# Redesigning a nanobody against a Polynucleobacter DUF985 protein

The target is a DUF985 domain-containing protein from Polynucleobacter.

Target sequence: MPNNKTQTQTQTQTQTQIQEIVQRLELLPHPEGGFYREVYRAPLMIDVPTLNGTRPAYTSIYFLLPGNSFSAWHKVASDESWFFHSGCSLTIYMMNALGRLEEHILGPDASFQKMIPANTWFAARTNQPDSYSLVSCAVAPGFEFSDFELGRRQQLLDLFGEEYKAIIADLTRE

Starting nanobody: QVQLQESGGGLVQAGGSLRLSCAASGSLSRFRTVGWYRQAPGKQREFVAISAGGGTLYAGSVKGRFTISRDNAKNTVYLQMNSLEPEDTAVYYCNVANTLDVYWGQGTQVTVSA

The predicted pose of the binder on its target:
Amino acid sequence: MPNNKTQTQTQTQTQTQIQEIVQRLELLPHPEGGFYREVYRAPLMIDVPTLNGTRPAYTSIYFLLPGNSFSAWHKVASDESWFFHSGCSLTIYMMNALGRLEEHILGPDASFQKMIPANTWFAARTNQPDSYSLVSCAVAPGFEFSDFELGRRQQLLDLFGEEYKAIIADLTRE
Amino acid sequence: QVQLQESGGGLVQAGGSLRLSCAASGSLSRFRTVGWYRQAPGKQREFVAISAGGGTLYAGSVKGRFTISRDNAKNTVYLQMNSLEPEDTAVYYCNVANTLDVYWGQGTQVTVSA
Repeated sequence: MPNNKTQTQTQTQTQTQIQEIVQRLELLPHPEGGFYREVYRAPLMIDVPTLNGTRPAYTSIYFLLPGNSFSAWHKVASDESWFFHSGCSLTIYMMNALGRLEEHILGPDASFQKMIPANTWFAARTNQPDSYSLVSCAVAPGFEFSDFELGRRQQLLDLFGEEYKAIIADLTRE
Repeated sequence: QVQLQESGGGLVQAGGSLRLSCAASGSLSRFRTVGWYRQAPGKQREFVAISAGGGTLYAGSVKGRFTISRDNAKNTVYLQMNSLEPEDTAVYYCNVANTLDVYWGQGTQVTVSA
């Protein structure tokens, strides 16, 4: 089989699939990486004392992660669940309450959903660089950008130590 | 349908300032999210700033130098750009969104010379 022709056609097919999904779902570039679109924001507002205000009961997005990109280390002040839809498997990396790294795989031959607890630093990337992963994410209490923090490389090194230097460096942009 | 029209771009020397405006043809108040994005030649469109529900977020490369704001009475989104650097050269696009609709502007060129 001609390696260059097959690889070129596969990459072109994947980029076309990504572009079609982005256009069909009207996805926007996300600050953490990948593409998203908020598709639900509950009209029911609840009081959230730990956030000093009200939030929607929940919000949800589509999230598309191209294989040559990543969801950078970030933290959200509410629980966030990821639900796998299509594409290749992805790995969620999260720092648990004991300061230890956990890895959770979502995909067609793995789990279909994972909840990340509030105030947990986490990141994600696809397990195949020439593919993509499409998920939904639900945040409850609902998402506000005031609840979102994008991790910096040195900040995370200071928090979690040199043991995790490689995965911190791989999944930060600053 | 809502149409967005950016203005205020142009040529400016490094260290200078520009204020971009994005006029919406309809009521801006129905869009919870407003944003600015940019695209330099040969690069993908990248996030610059978002304002949604009173919260704001900036790309690390522009934080402290750029300020997004909106004026619902004038149906206009703004981007105040201070301390401009040559790396800020790009076409700047405004965006508005809610859970039903997403609209993009046509873009305005910003060129920052040394």

All structures and outcomes here are computed predictions, and none has been checked by experiment.

## Trial 1: leucine 57 to glutamate, threonine 99 to serine, aspartate 101 to asparagine, valine 102 to methionine

In the parent, meaning the best design so far, Leu57 of the CDR2 loop rests against target Pro31, Phe145 and Phe148. In CDR3, Thr99 lies along target Arg37 through Tyr40, Val102 touches that arginine, and Asp101 grazes it. What happens when all four change?

Result: Binding is predicted to weaken greatly. No reliable pose emerges, and no single change can be blamed.

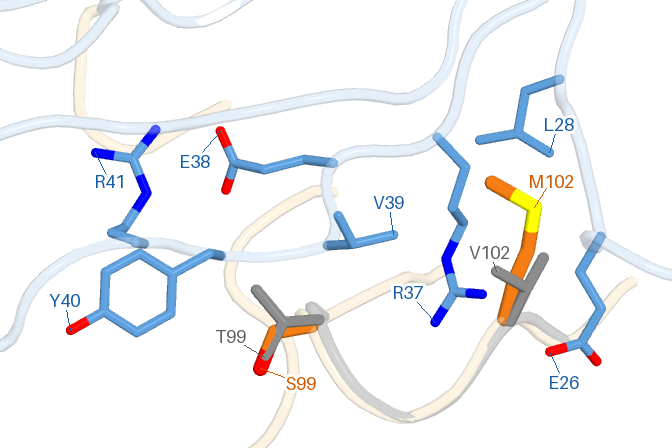
Ser99 and Met102 overlaid on the parent's pose near target Arg37 through Arg41, with old side chains gray, new ones orange and target residues blue. These views use one predicted model apiece and draw its polar contacts as dashes; the text counts only contacts that most of the models share.

## Trial 2: leucine 57 to aspartate

Can aspartate take over leucine's place against target Pro31, Phe145 and Phe148?

Result: This change alone is predicted to destabilize the complex severely. The pose becomes uncertain, probably because a charged group is costly to bury against nonpolar rings.

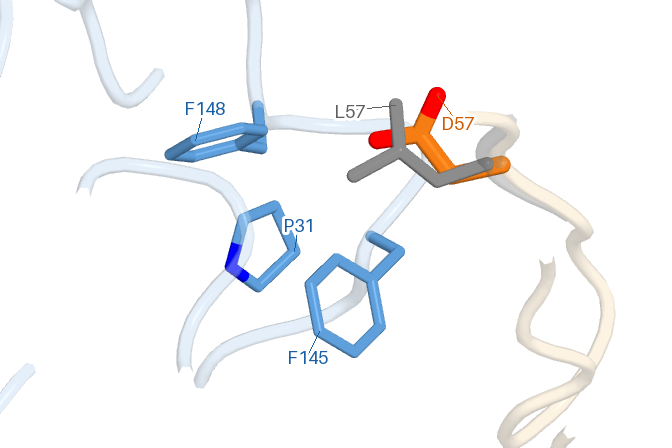
Asp57 overlaid on the parent's pose beside target Pro31, Phe145 and Phe148.

## Trial 3: arginine 32 to tyrosine, threonine 99 to valine, leucine 100 to arginine, aspartate 101 to serine

Arg32 in CDR1 forms a salt bridge with target Glu144 but presses against the target's like-charged Arg41. Binder Thr99 and Leu100 make backbone hydrogen bonds to target Arg37, which Asp101 skims. How does this combination fare?

Result: Predicted binding is essentially unchanged, so the parent stays. Tyr32 hydrogen-bonds to target Arg41 and Glu144, Val99 keeps threonine's contacts, and Arg100 loses the backbone bond. Gains and losses may cancel.

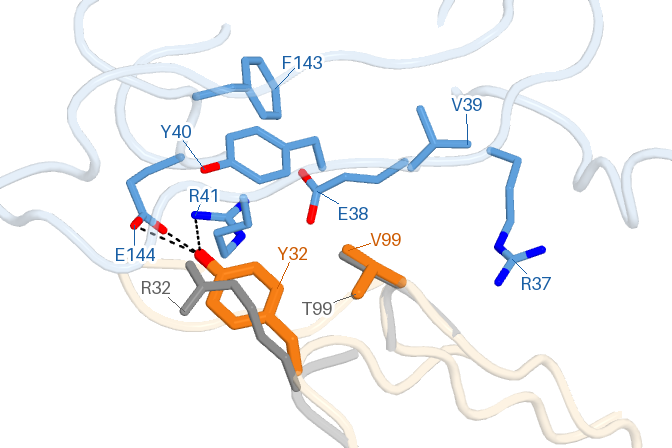
Val99 and Tyr32 near target Arg37, Arg41 and Glu144.

## Trial 4: leucine 100 to methionine

Leu100 holds target Arg37 through a backbone hydrogen bond. Does its side chain matter?

Result: Methionine is predicted to leave stability about the same and is not kept. The bond persists, as one might expect of a backbone contact.

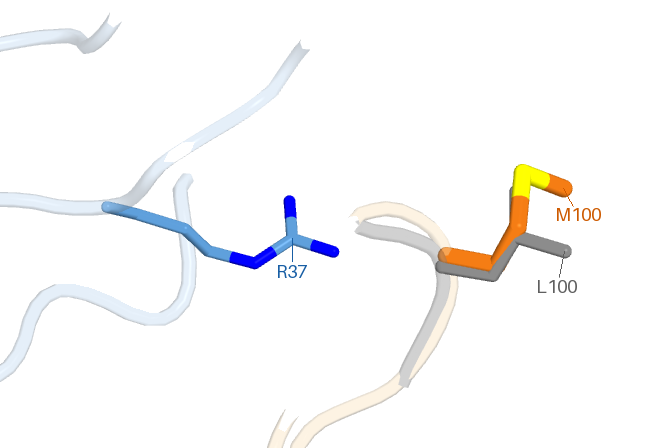
Met100 beside target Arg37.

## Trial 5: asparagine 98 to tyrosine

Asn98 in CDR3 only brushes target Arg37 and Glu38. What does an aromatic ring do here?

Result: It is predicted to weaken binding sharply, leaving no dependable pose. Such faint contacts do not explain the loss; perhaps asparagine supports the loop's shape.

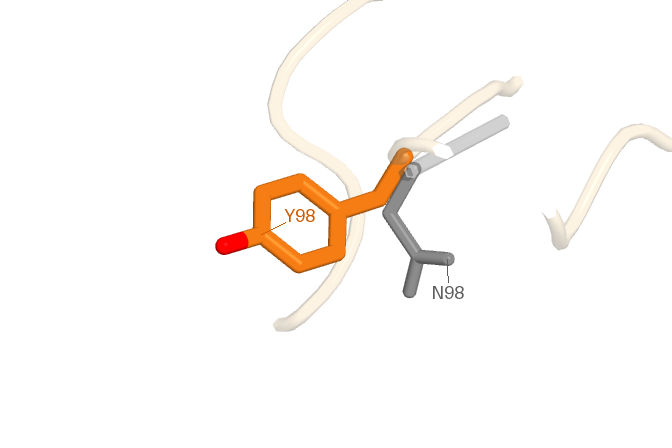
Tyr98, with no target residue near enough to draw.

## Trial 6: arginine 32 to phenylalanine, isoleucine 50 to leucine, glycine 53 to leucine, leucine 57 to arginine

Arg32 pairs with target Glu144, which Gly53 in CDR2 grazes. Ile50 and Leu57 share target Pro31 and Phe145. What follows from replacing them together?

Result: The changes are predicted to destabilize the complex greatly. Placement is uncertain, though charge at position 57 is again a suspect.

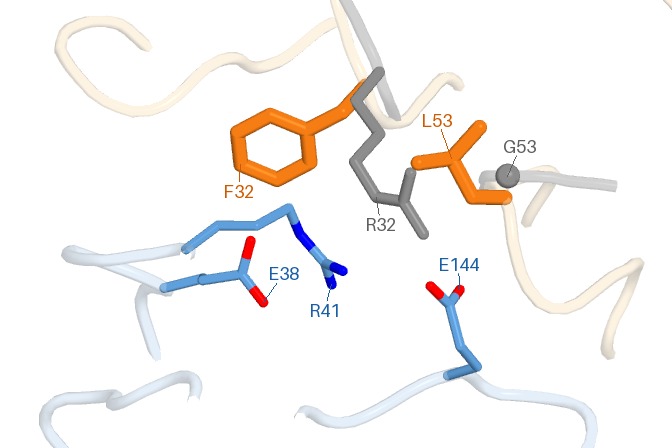
Phe32 and Leu53 overlaid on the parent's pose near target Glu38, Arg41 and Glu144.

## Trial 7: leucine 57 to glutamate, threonine 99 to valine, leucine 100 to glutamine, valine 102 to phenylalanine

Leu57 covers the target's nonpolar patch, and all three CDR3 residues contact target Arg37. Which way does binding move?

Result: It is predicted to weaken greatly, with no clear pose. Glutamate plausibly meets the same difficulty as aspartate in trial 2, although the other changes may contribute.

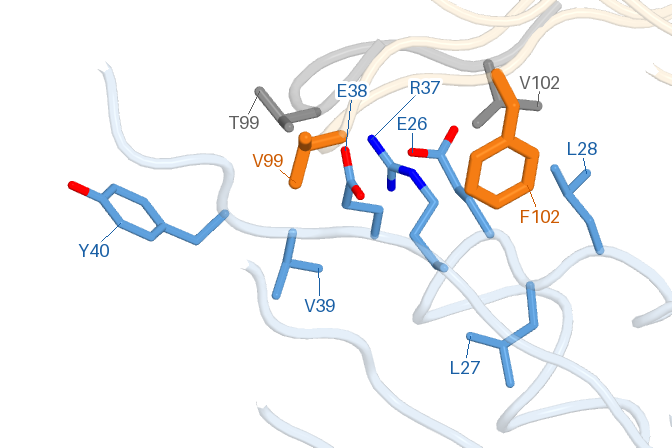
Val99 and Phe102 overlaid on the parent's pose near target Leu28 and Arg37 through Tyr40.

## Trial 8: glycine 53 to glutamine, asparagine 98 to arginine, threonine 99 to arginine, leucine 100 to isoleucine

Gly53 sits near target Glu144, while binder residues 98 to 100 follow the target strand carrying Arg37 and Glu38. How do two arginines suit that strand?

Result: The set is predicted to destabilize the complex severely. No trustworthy pose remains; long side chains might crowd the backbone's approach.

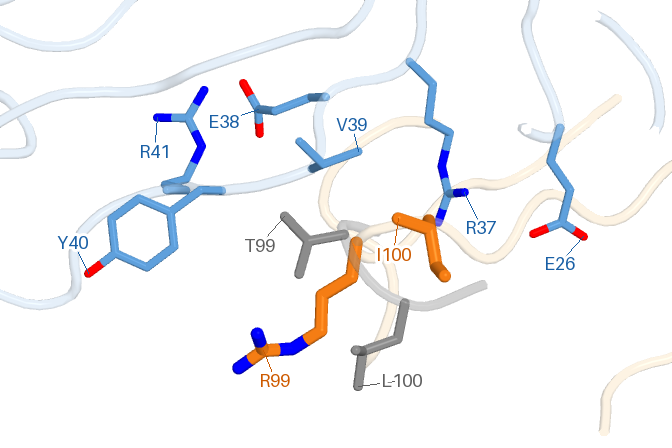
Arg99 and Ile100 overlaid on the parent's pose near target Glu26 and Arg37 through Arg41.

## Trial 9: arginine 32 to tyrosine, alanine 52 to proline, asparagine 98 to isoleucine, leucine 100 to serine

Arg32 bridges to target Glu144, Ala52 skims target Glu144 and Phe145, and Asn98 and Leu100 adjoin target Arg37. What comes of altering all three loops?

Result: Much weaker binding is predicted, without a settled pose. Proline or the loss of Asn98 could distort a loop, but neither is isolated here.

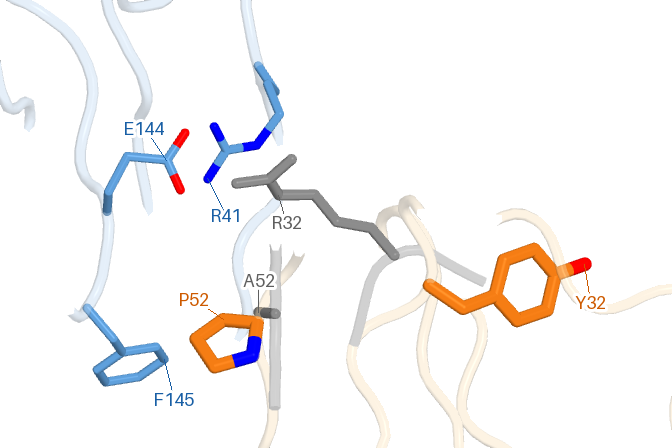
Pro52 and Tyr32 overlaid on the parent's pose near target Arg41, Glu144 and Phe145.

## Trial 10: isoleucine 50 to asparagine

Ile50 in CDR2 nestles against target Pro31 and Phe145. Does a polar residue of similar size serve?

Result: Asparagine is predicted to weaken binding greatly. The nanobody cannot be placed confidently, suggesting that these rings need a nonpolar partner here.

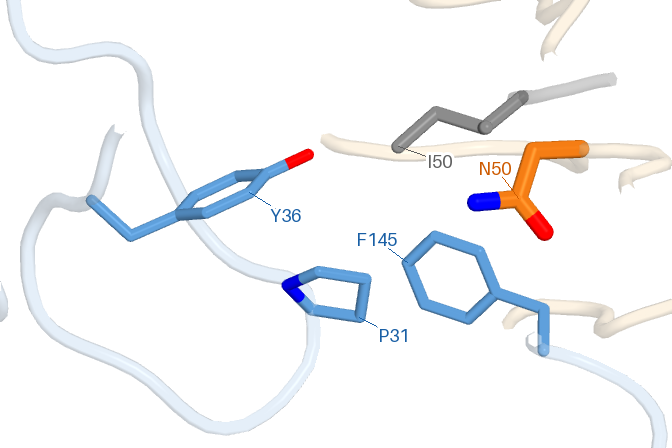
Asn50 near target Pro31, Tyr36 and Phe145.

## Trial 11: aspartate 101 to arginine

Asp101 makes only glancing contact with target Arg37. What does reversing its charge do?

Result: The change is predicted to strengthen binding, and this design becomes the parent. Arg101 forms a salt bridge with target Glu26, so its reach and complementary charge likely explain the gain. Binder Tyr37 gains contact with target Leu28 and a hydrogen bond to the backbone of target Pro29. Binder Ala52 settles against target Phe145, while Leu100 loses its backbone bond.

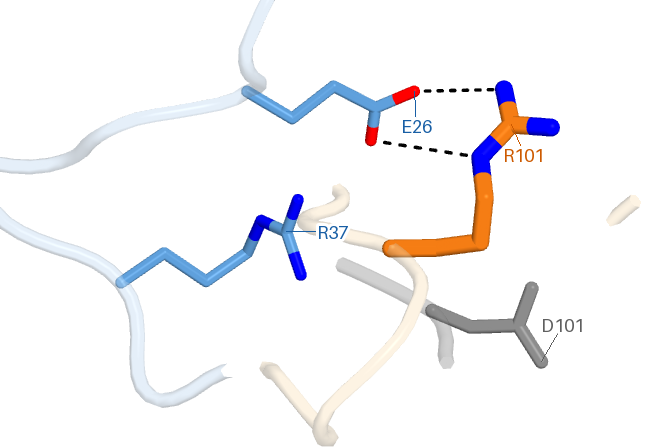
Arg101 near target Glu26 and Arg37.

## Trial 12: threonine 99 to valine

Thr99 makes a backbone bond to target Arg37 and lies against target Glu38, Val39 and Tyr40. Can a methyl replace its hydroxyl?

Result: Valine is predicted to destabilize the complex and is dropped. Its own contacts match threonine's and do not explain the loss, though binder Tyr37 leaves target Leu28. The hydroxyl may better suit this partly polar strand.

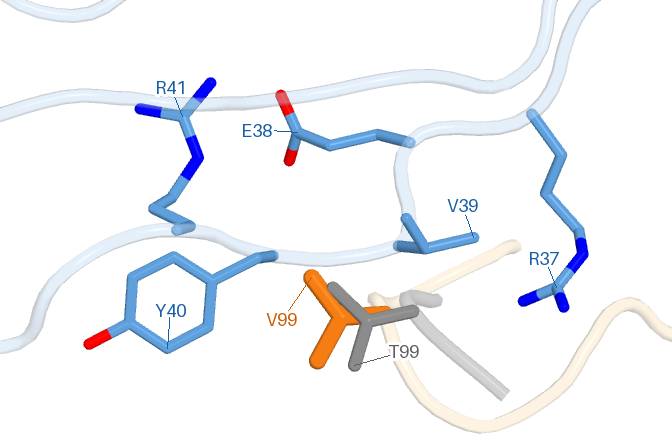
Val99 alongside target Arg37 through Arg41.

## Trial 13: arginine 30 to serine, arginine 32 to tyrosine, leucine 100 to glutamine, arginine 101 to serine

Arg30 in CDR1 and Leu100 hardly engage the target, whereas Arg32 and Arg101 pair with its Glu144 and Glu26. How do neutral replacements fare?

Result: They are predicted to weaken binding sharply. The pose is unresolved, and removing both salt bridges is a plausible cause.

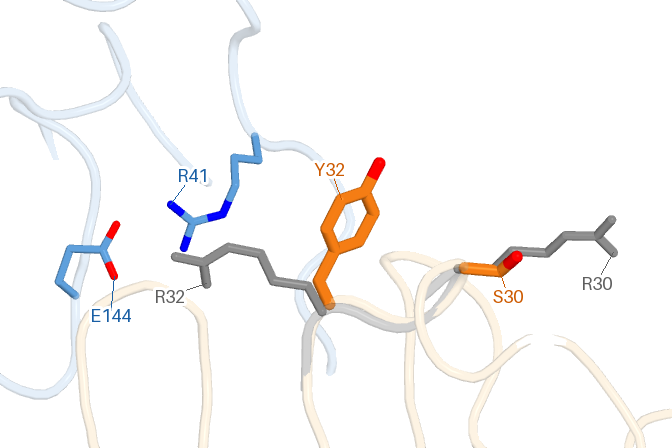
Tyr32 and Ser30 overlaid on the parent's pose near target Arg41 and Glu144.

## Trial 14: glycine 54 to glutamate, glycine 55 to leucine, asparagine 98 to aspartate, arginine 101 to alanine

In CDR2, Gly54 has no lasting contact and Gly55 grazes target Phe145 and Ser146. Asn98 brushes the target's Arg37 strand, and Arg101 holds target Glu26. What is the combined effect?

Result: Severe destabilization is predicted, with no reliable pose. The lost salt bridge or altered loop shapes could be responsible.

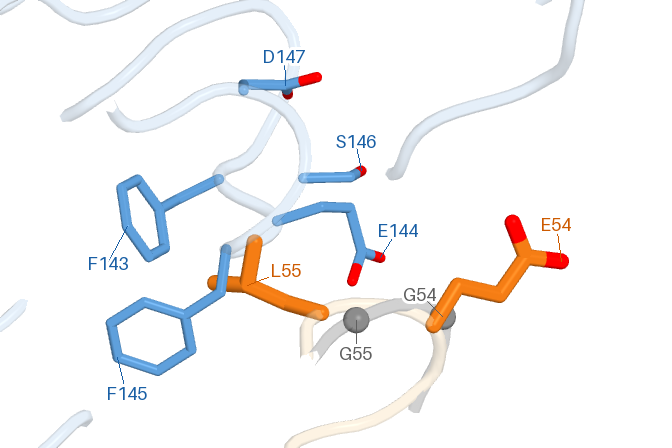
Leu55 and Glu54 overlaid on the parent's pose near target Phe143 through Asp147.

## Trial 15: threonine 33 to histidine, leucine 57 to glutamine, leucine 100 to glutamate, valine 102 to alanine

Thr33 in CDR1 lacks a steady partner, and Leu57 covers the nonpolar patch. Leu100 skims target Glu26 and Arg37, while Val102 touches both and makes a backbone bond to Glu26. How does the complex respond?

Result: These changes are predicted to stabilize it, and all four pass into the new parent. His33 meets target Leu28 and hydrogen-bonds to target Tyr36. Gln57 keeps both target phenylalanines but loses Pro31, Glu100 stays peripheral, and Ala102 retains the backbone bond. Binder Asn95 replaces Tyr37 against target Leu28, and Asn98 gains a backbone bond to target Arg37. The histidine's added reach may help, but its share is not isolated.

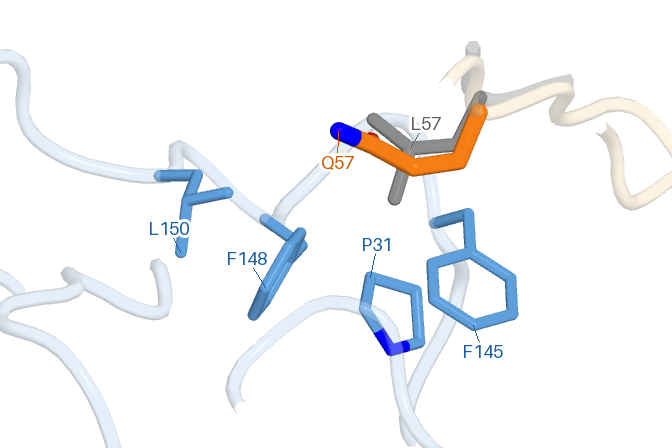
Gln57 near target Pro31, Phe145 and Phe148.

## Trial 16: arginine 32 to tyrosine, histidine 33 to threonine, glutamine 57 to leucine, glutamate 100 to arginine

Arg32 engages target Glu144, His33 target Leu28 and Tyr36, and Gln57 the target phenylalanines; Glu100 touches little. What does this partial reversal bring?

Result: Binding is predicted to weaken, so the parent stays. Leu57 regains target Pro31, and Tyr32 hydrogen-bonds to target Arg41 and Glu144. However, Thr33 only grazes target Tyr36 and Asn98 loses its backbone bond, which may outweigh those contacts.

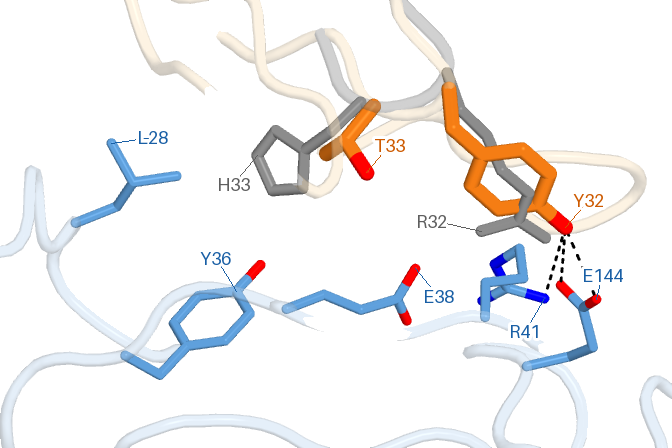
Tyr32 and Thr33 near target Leu28, Tyr36, Arg41 and Glu144.

## Trial 17: arginine 32 to lysine, histidine 33 to asparagine, glycine 55 to arginine, arginine 101 to tyrosine

Arg32 and Arg101 supply the salt bridges, His33 bonds to target Tyr36, and Gly55 skims target Phe145. How do these substitutes compare?

Result: They are predicted to destabilize the complex greatly. No firm pose emerges; losing His33 and the bridge to target Glu26 may both matter.

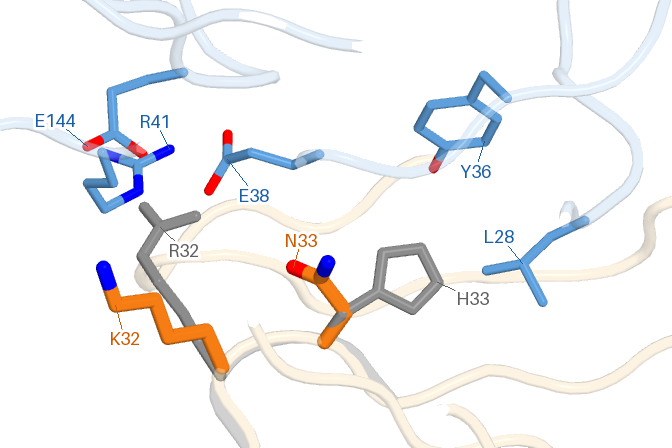
Asn33 and Lys32 overlaid on the parent's pose near target Leu28, Tyr36 and Glu144.

## Trial 18: glutamine 57 to tyrosine, threonine 99 to tyrosine, glutamate 100 to serine, arginine 101 to tyrosine

Gln57 meets the target phenylalanines, Thr99 follows the target's Arg37 strand, and Arg101 pairs with target Glu26, which Glu100 grazes. What do three new rings and a serine do?

Result: Binding is predicted to weaken severely, and placement is uncertain. Crowding at position 99 and the missing salt bridge are possible reasons.

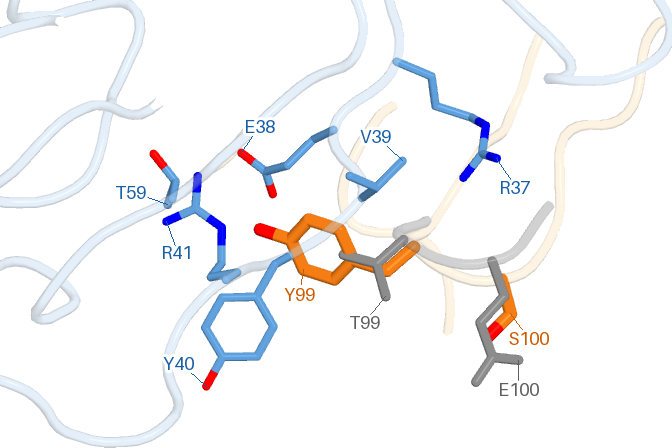
Tyr99 and Ser100 overlaid on the parent's pose near target Arg37 through Arg41.

## What this target wants

The best design comes from trial 15 and is predicted to bind far more strongly than the start. It carries His33, Gln57, Glu100, Arg101 and Ala102.

Final nanobody: QVQLQESGGGLVQAGGSLRLSCAASGSLSRFRHVGWYRQAPGKQREFVAISAGGGTQYAGSVKGRFTISRDNAKNTVYLQMNSLEPEDTAVYYCNVANTERAYWGQGTQVTVSA

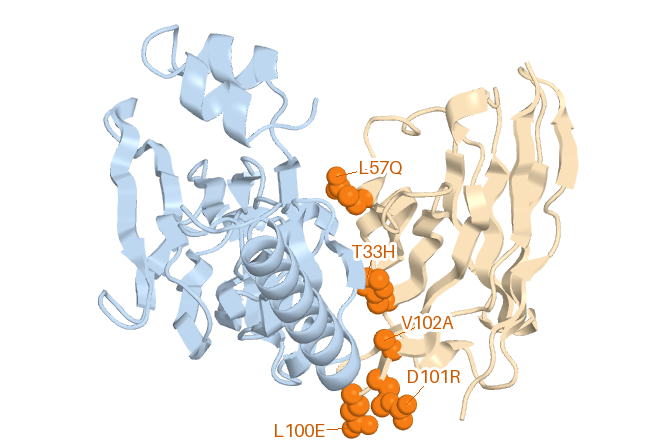
The final complex, with the target pale blue, the binder pale orange and changed side chains as orange spheres.

The predictions favor arginine at binder position 101 opposite target Glu26, nonpolar Ile50 against target Pro31 and Phe145, and compact, polar Asn98 and Thr99 along the target's Arg37 strand. Single changes support each of these. Position 57 appears to need an uncharged side chain, leucine or glutamine, against target Phe145 and Phe148.

With less certainty, the predictions favor histidine at 33, reaching target Leu28 and Tyr36, and a residue at 32 that can bond to target Glu144. Positions 100 and 102 seem more permissive. The predictions argue against charge at 57, a polar residue at 50, bulk at 98 or 99, and giving up Arg101.